Interface mutations in a minibinder against general secretion pathway protein GspF

The target was GspF from Pseudomonadota, with the sequence: MTPRTRDEFLDLVDQLIFEIEEVMMCAQDEGDPEDYEFSELLPVYEQLSGDLKKLHAEVMQGRHVFGEDRDLPFMPLVNKWKQRLPFYNLFATLNAAQKHGF

The starting minibinder had the sequence: MNEEVLRRIRFKAKMVNEGDFTLQDVKIAVKALLKKAGLSYKEREKILRRVLEELKRAKDRNPELIEAIEEVLEYAKRKRKEEERKRRKQ

The predicted pose of the binder on its target:
Amino acid sequence: MTPRTRDEFLDLVDQLIFEIEEVMMCAQDEGDPEDYEFSELLPVYEQLSGDLKKLHAEVMQGRHVFGEDRDLPFMPLVNKWKQRLPFYNLFATLNAAQKHGF
Amino acid sequence: MNEEVLRRIRFKAKMVNEGDFTLQDVKIAVKALLKKAGLSYKEREKILRRVLEELKRAKDRNPELIEAIEEVLEYAKRKRKEEERKRRKQ
Repeated sequence: MTPRTRDEFLDLVDQLIFEIEEVMMCAQDEGDPEDYEFSELLPVYEQLSGDLKKLHAEVMQGRHVFGEDRDLPFMPLVNKWKQRLPFYNLFATLNAAQKHGF
Repeated sequence: MNEEVLRRIRFKAKMVNEGDFTLQDVKIAVKALLKKAGLSYKEREKILRRVLEELKRAKDRNPELIEAIEEVLEYAKRKRKEEERKRRKQ
């Protein structure tokens, strides 16, 4: 659901961090083919998790500018991996809210 | 049954119906949740069967979501049988 407030935006950021970190934590079992499915994008997940945490902190501190049809800074990375990255719709929803502003 | 895990699976299923998750997203997210929770494959099967029962009874039933969760259940069944084979060869 598209966030309409700063708090709803932060909730979506938290949800994305949670989902990505759950997949990252599953990546460590080298003997299980399922874990290769999780681990293919591990460097991308690590980067996005860090970017999302930075965004969360900046919004919490009042240092993040919403609106003005400006993409979130990590959207080029998200779009680069669009075909393989899970949770693309959440990233797209977060970015739409960012571009629209509150 | 682990009620917190069940609640989280219901939330992920709701996200498919709202268009926030794709069918592949929910399969990945549910597998990851069950692994992080430390559940045996037998326990995962039990929870997934409960989720499937609820999804099949829902008035806004989503057949594609049901199929996706069935795929996660079949995966858990396969992994349980693999573990049983390994124990018998000891």

All structures and mutational effects described here were computed, and none was measured experimentally.

1. The first mutant was D25F+K31L+Y75F. Binder Asp25 had rested against target Phe87 and hydrogen-bonded to its backbone, while binder Lys31 and Tyr75 only grazed the target. The predicted effect was strongly negative, and the starting design remained the parent. No reliable binding mode emerged. Phenylalanine cannot supply a side-chain hydrogen bond, which may have contributed.

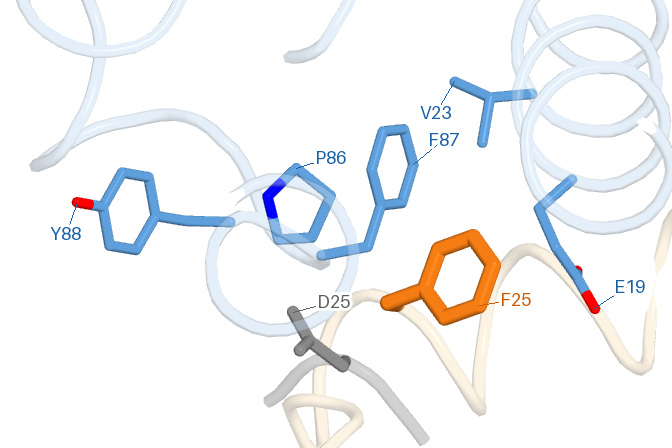
D25F near target Glu19, Pro86 and Phe87, with the old side chain gray, the new one orange and target residues blue. Throughout, dashed lines are the polar contacts of just the one model drawn; the description keeps to bonds found in a majority of the models.

2. M15L+L33A altered binder Met15, which lay against target Gln15 and Leu90, and binder Leu33, which met target Glu22. Computed binding went up, and this mutant became the parent. The new leucine only brushed Gln15, as the alanine did Glu22, so the contacts did not explain the gain.

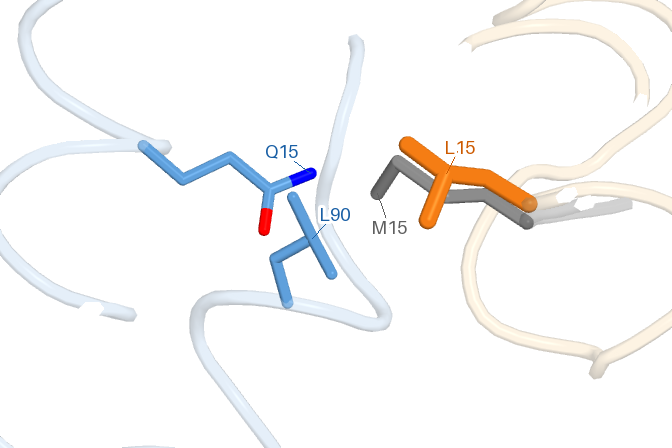
M15L beside target Gln15 and Leu90.

3. In helix 1, K12I+L15I replaced Lys12, salt-bridged to target Glu19 and Glu22, and Leu15, marginally in contact with target Gln15. The mutant came out far behind in the prediction. Ile15 stayed marginal and Ile12 found no lasting partner, suggesting that the acidic pair needed a positive charge opposite it.

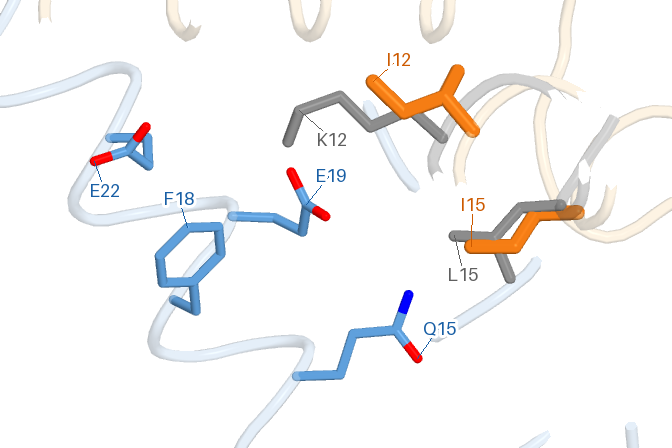
K12I+L15I with target Gln15, Glu19 and Glu22.

4. R8L+A33G changed Arg8, which leaned on target Phe18, and Ala33, at the fringe of target Glu22. The pair was predicted to be neutral and was not retained. Both contacts persisted, so leucine could apparently stand in for the aliphatic part of arginine against the ring.

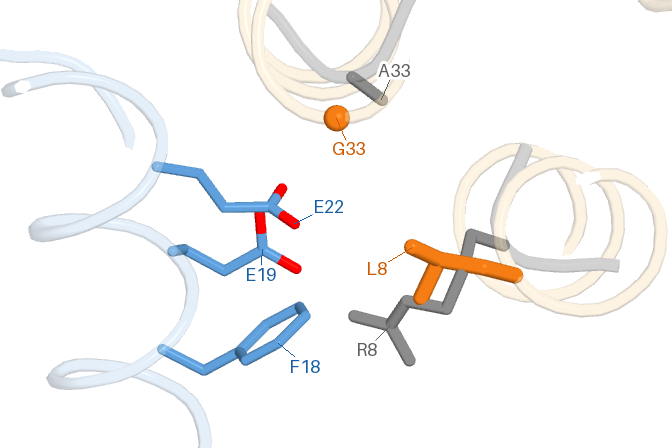
R8L+A33G near target Phe18 and Glu22.

5. K31H+K36Q removed two lysines from helix 2. Lys31 had paired with target Glu37 and lain against Phe38, while Lys36 contacted target Glu22 and Met25. Computed binding went down. His31 met target Tyr36 and Phe38 without the salt bridge, and Gln36 kept only Met25. Bridges to target Glu34 and Asp35 also disappeared, pointing to poorer charge pairing along this acidic stretch.

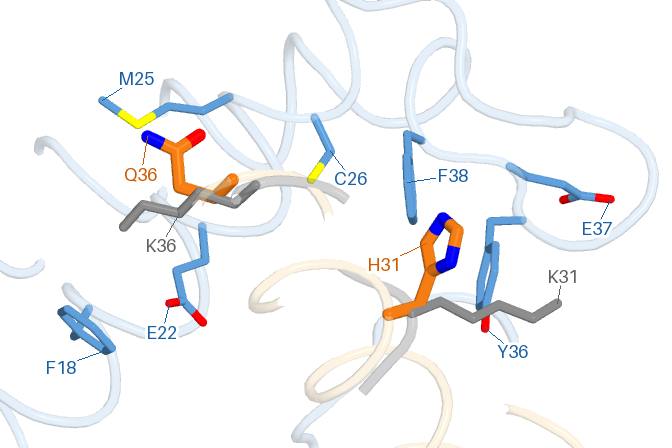
K31H+K36Q with target Met25, Glu37 and Phe38.

6. R8L+D20L+A29S involved Arg8, against target Phe18; loop residue Asp20, which touched target Leu90 and hydrogen-bonded to the backbone of target Met1; and Ala29, against target Phe87. The predicted effect was positive, making this the new parent. Leu8 kept Phe18, Leu20 covered target Leu90 and Thr93, and Ser29 held Phe87 while adding a hydrogen bond to target Glu19. Binder Ala32 also reached target Phe38. The added nonpolar contact and hydrogen bond plausibly helped, although no mutation was tested alone.

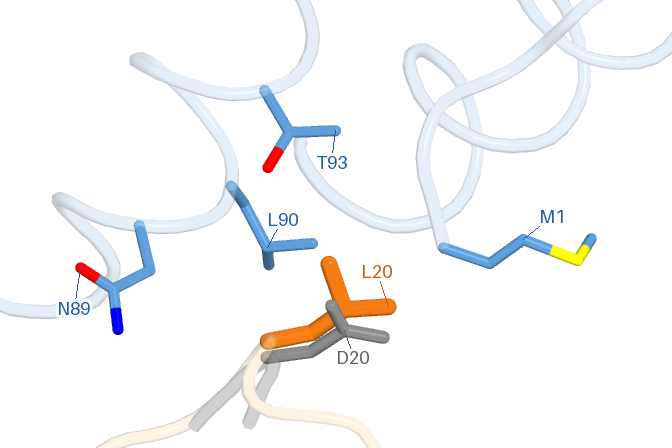
D20L among target Met1, Leu90 and Thr93.

7. E18A+L20V+I28V shortened three side chains. Glu18 had skimmed target Met1, Leu20 covered target Leu90 and Thr93, and Ile28 sat among target Val23, Phe38, Pro86 and Phe87. The combination was predicted to be deleterious. Ala18 had no stable partner, Val20 kept only Leu90, Val28 kept only Pro86, and binder Gly19 lost its hydrogen bond to target Asn89. The valines were probably too short to fill these sites.

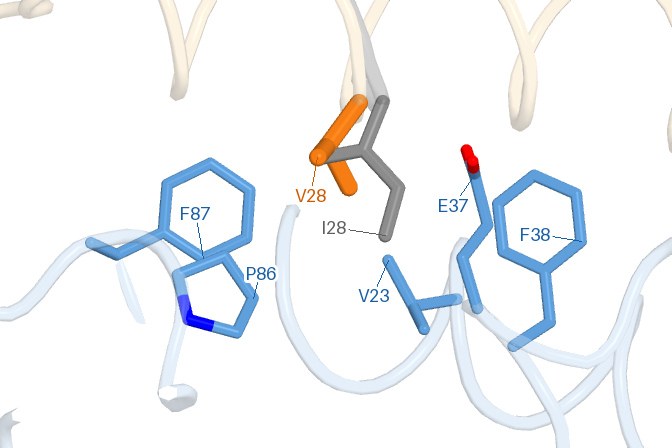
I28V among target Val23, Phe38, Pro86 and Phe87.

8. K12I+S29H replaced Lys12, the partner of target Glu19 and Glu22, and Ser29, which engaged target Glu19 and Phe87. Computed binding fell sharply. His29 preserved the hydrogen bond to Glu19 but left Phe87, and Ile12 again made no lasting contact. As in mutant 3, loss of the lysine's salt bridges was a likely cause.

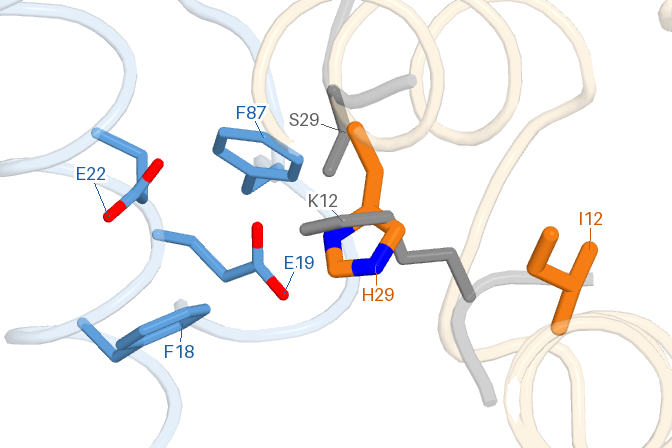
K12I+S29H with target Glu19, Glu22 and Phe87.

9. K36S+K86R exchanged Lys36, which rested on target Met25, and Lys86, which had no consistent target contact. Computed binding was essentially unchanged, and the parent was kept. Ser36 only grazed target Glu22, Met25 and Cys26, Arg86 stayed unengaged, and binder Lys35 lost its hydrogen bond to the Cys26 backbone. That bond and the Met25 contact seemed to matter little.

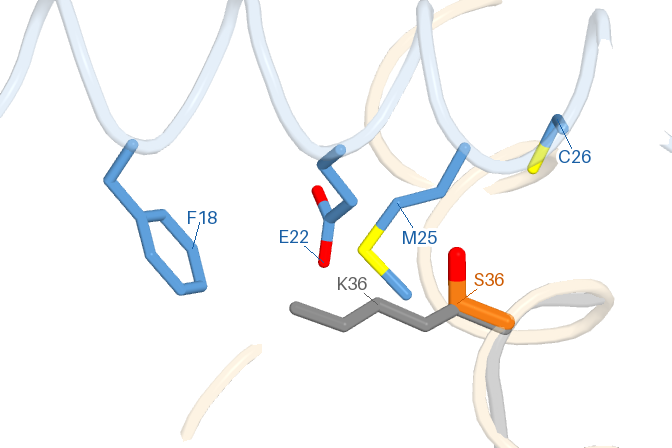
K36S near target Glu22, Met25 and Cys26.

10. E4R+K36S again shortened the lysine facing target Met25, while reversing the charge of binder Glu4, which lacked a regular partner. The mutant came out about level in the prediction and was not adopted. Arg4 found no partner either and Ser36 remained peripheral, further suggesting that Lys36 was dispensable.

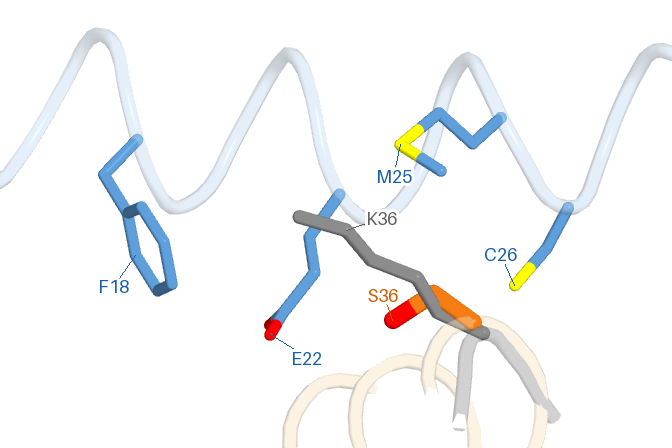
K36S with target Phe18, Glu22, Met25 and Cys26.

11. F21H+K35I altered loop residue Phe21, nestled against target Glu19, Phe87 and Leu90, and Lys35, which bridged to target Asp35 and contacted target Cys26, Asp29 and Phe38. The predicted effect was negative. The binder settled differently, with His21 retaining only Phe87 and Ile35 meeting target Met25 and Asp29. Either the smaller, more polar ring or the missing charge could have been responsible.

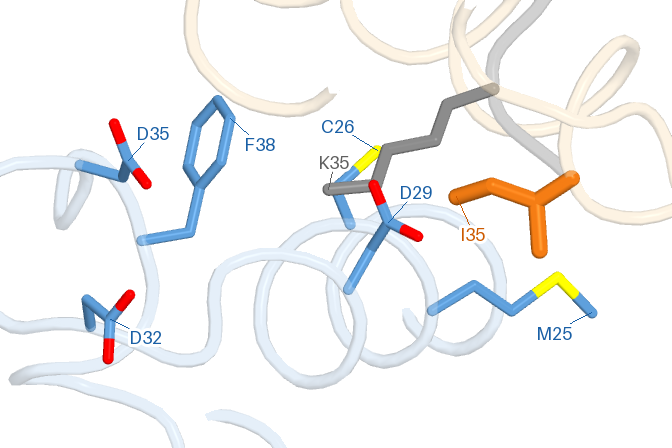
K35I among target Met25, Cys26, Asp29 and Asp35.

12. K12R+A32V enlarged Lys12, paired with target Glu19 and Glu22, and Ala32, close against target Glu22, Val23 and Phe38. The pair was predicted to be strongly deleterious. Arg12 bridged only to Glu19, and Val32 traded Phe38 for target Cys26. Arginine may have fitted the acidic pair less well, or the branched valine may have crowded helix 2, which lost other contacts with target Phe38 and Phe87.

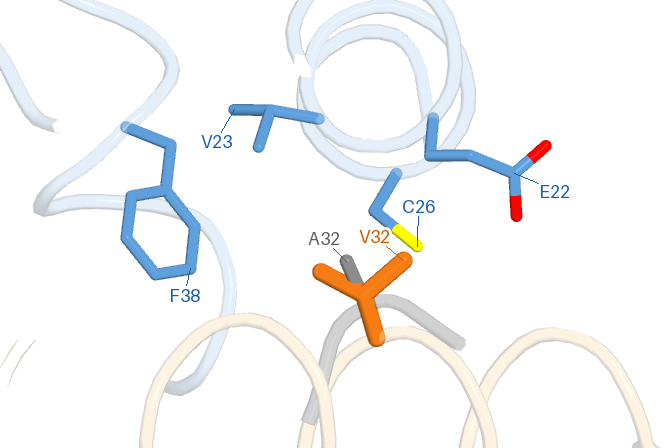
A32V with target Glu22, Val23, Cys26 and Phe38.

13. G19L+A33K replaced Gly19, whose backbone hydrogen-bonded to target Asn89, and Ala33, just within reach of target Glu22. The mutant came out behind in the prediction. Leu19 kept the bond and Lys33 gained a salt bridge to Glu22, but binder Leu8 and Lys31 separated from target Phe18 and Phe38, respectively. These indirect losses may have outweighed the new bridge.

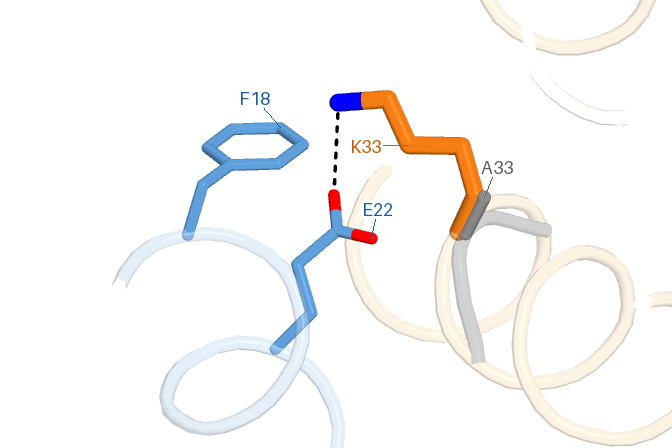
A33K beside target Phe18 and Glu22.

14. A32R+K36R+Y75N changed Ala32, facing target Glu22, Val23 and Phe38; Lys36, on target Met25; and Tyr75, on target Glu34. Computed binding dropped steeply. Yet Arg32 bridged to target Asp35, Arg36 bridged to Glu22, and Asn75 hydrogen-bonded to Glu34. Binder Ser29 lost target Phe87 and binder Lys31 lost target Glu37 and Phe38, echoing mutant 12 and suggesting that bulk at position 32 displaced its neighbours.

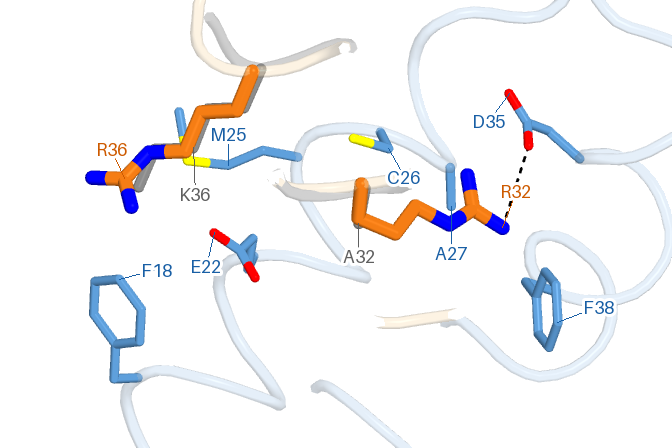
A32R+K36R with target Glu22, Met25, Asp35 and Phe38.

15. L8F+I28R substituted Leu8, against target Phe18, and Ile28, within the cluster of target Val23, Phe38, Pro86 and Phe87. The predicted effect was large and negative. Phe8 still met Phe18, but Arg28 kept only Phe38, from which binder Lys31 and Ala32 withdrew. A long, charged side chain was probably ill-suited to this hydrophobic site.

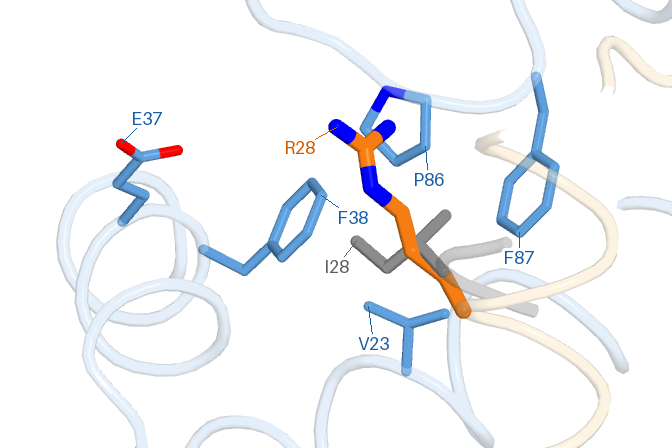
I28R among target Val23, Phe38, Pro86 and Phe87.

16. L8Y+D25E+K31R lengthened Leu8, on target Phe18; Asp25, bonded to the backbone of target Phe87; and Lys31, engaged with target Glu37 and Phe38. The mutant fell far behind the parent in the prediction. Tyr8 added a hydrogen bond to target Glu22, Glu25 kept the aspartate's contacts, and Arg31 turned to target Cys26. The binder moved, breaking the links from its Lys12 to Glu22 and its Gly19 to target Asn89, perhaps because the longer side chains did not fit the original arrangement.

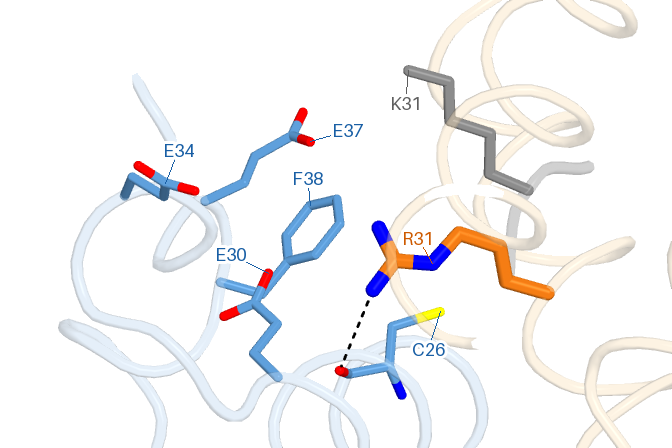
K31R near target Cys26, Glu37 and Phe38.

The best design overall was mutant 6, which carried R8L+M15L+D20L+A29S+L33A and came out far ahead of the starting design in the prediction. Its modelled interface was of high confidence, and its sequence was: MNEEVLRLIRFKAKLVNEGLFTLQDVKISVKAALKKAGLSYKEREKILRRVLEELKRAKDRNPELIEAIEEVLEYAKRKRKEEERKRRKQ

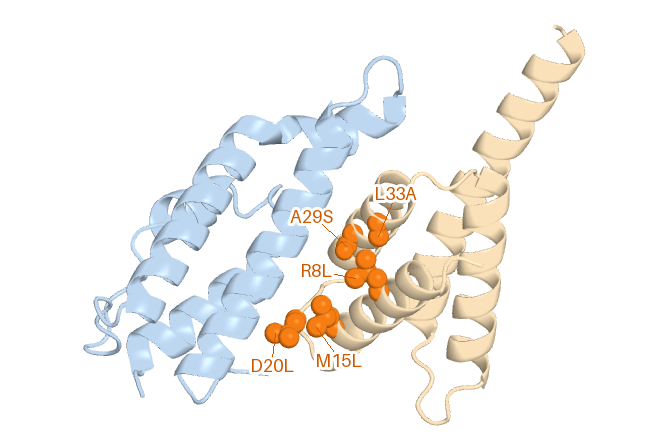
The final complex, with the target pale blue, the binder pale orange and side chains differing from the start as orange spheres.

Taken together, the predictions favored a hydrophobic centre flanked by charge pairs, although each position's role was inferred from combined mutations. Binder Leu20, Phe21 and Ile28 supplied sizeable nonpolar side chains for the surface formed by target Val23, Phe38, Pro86, Phe87, Leu90 and Thr93, while binder Leu8 covered target Phe18. Lysines suited binder position 12, opposite target Glu19 and Glu22, and positions 31 and 35, opposite target Glu37 and Asp35. The short polar side chains of binder Asp25 and Ser29, with the Gly19 backbone, provided hydrogen bonds. Small residues were favored at binder positions 32 and 33, and position 36 tolerated serine. The changes to avoid, according to the predictions, were replacing Lys12, shrinking the central hydrophobic residues, placing charge at position 28, and adding bulk that gained a salt bridge at the expense of neighbouring contacts.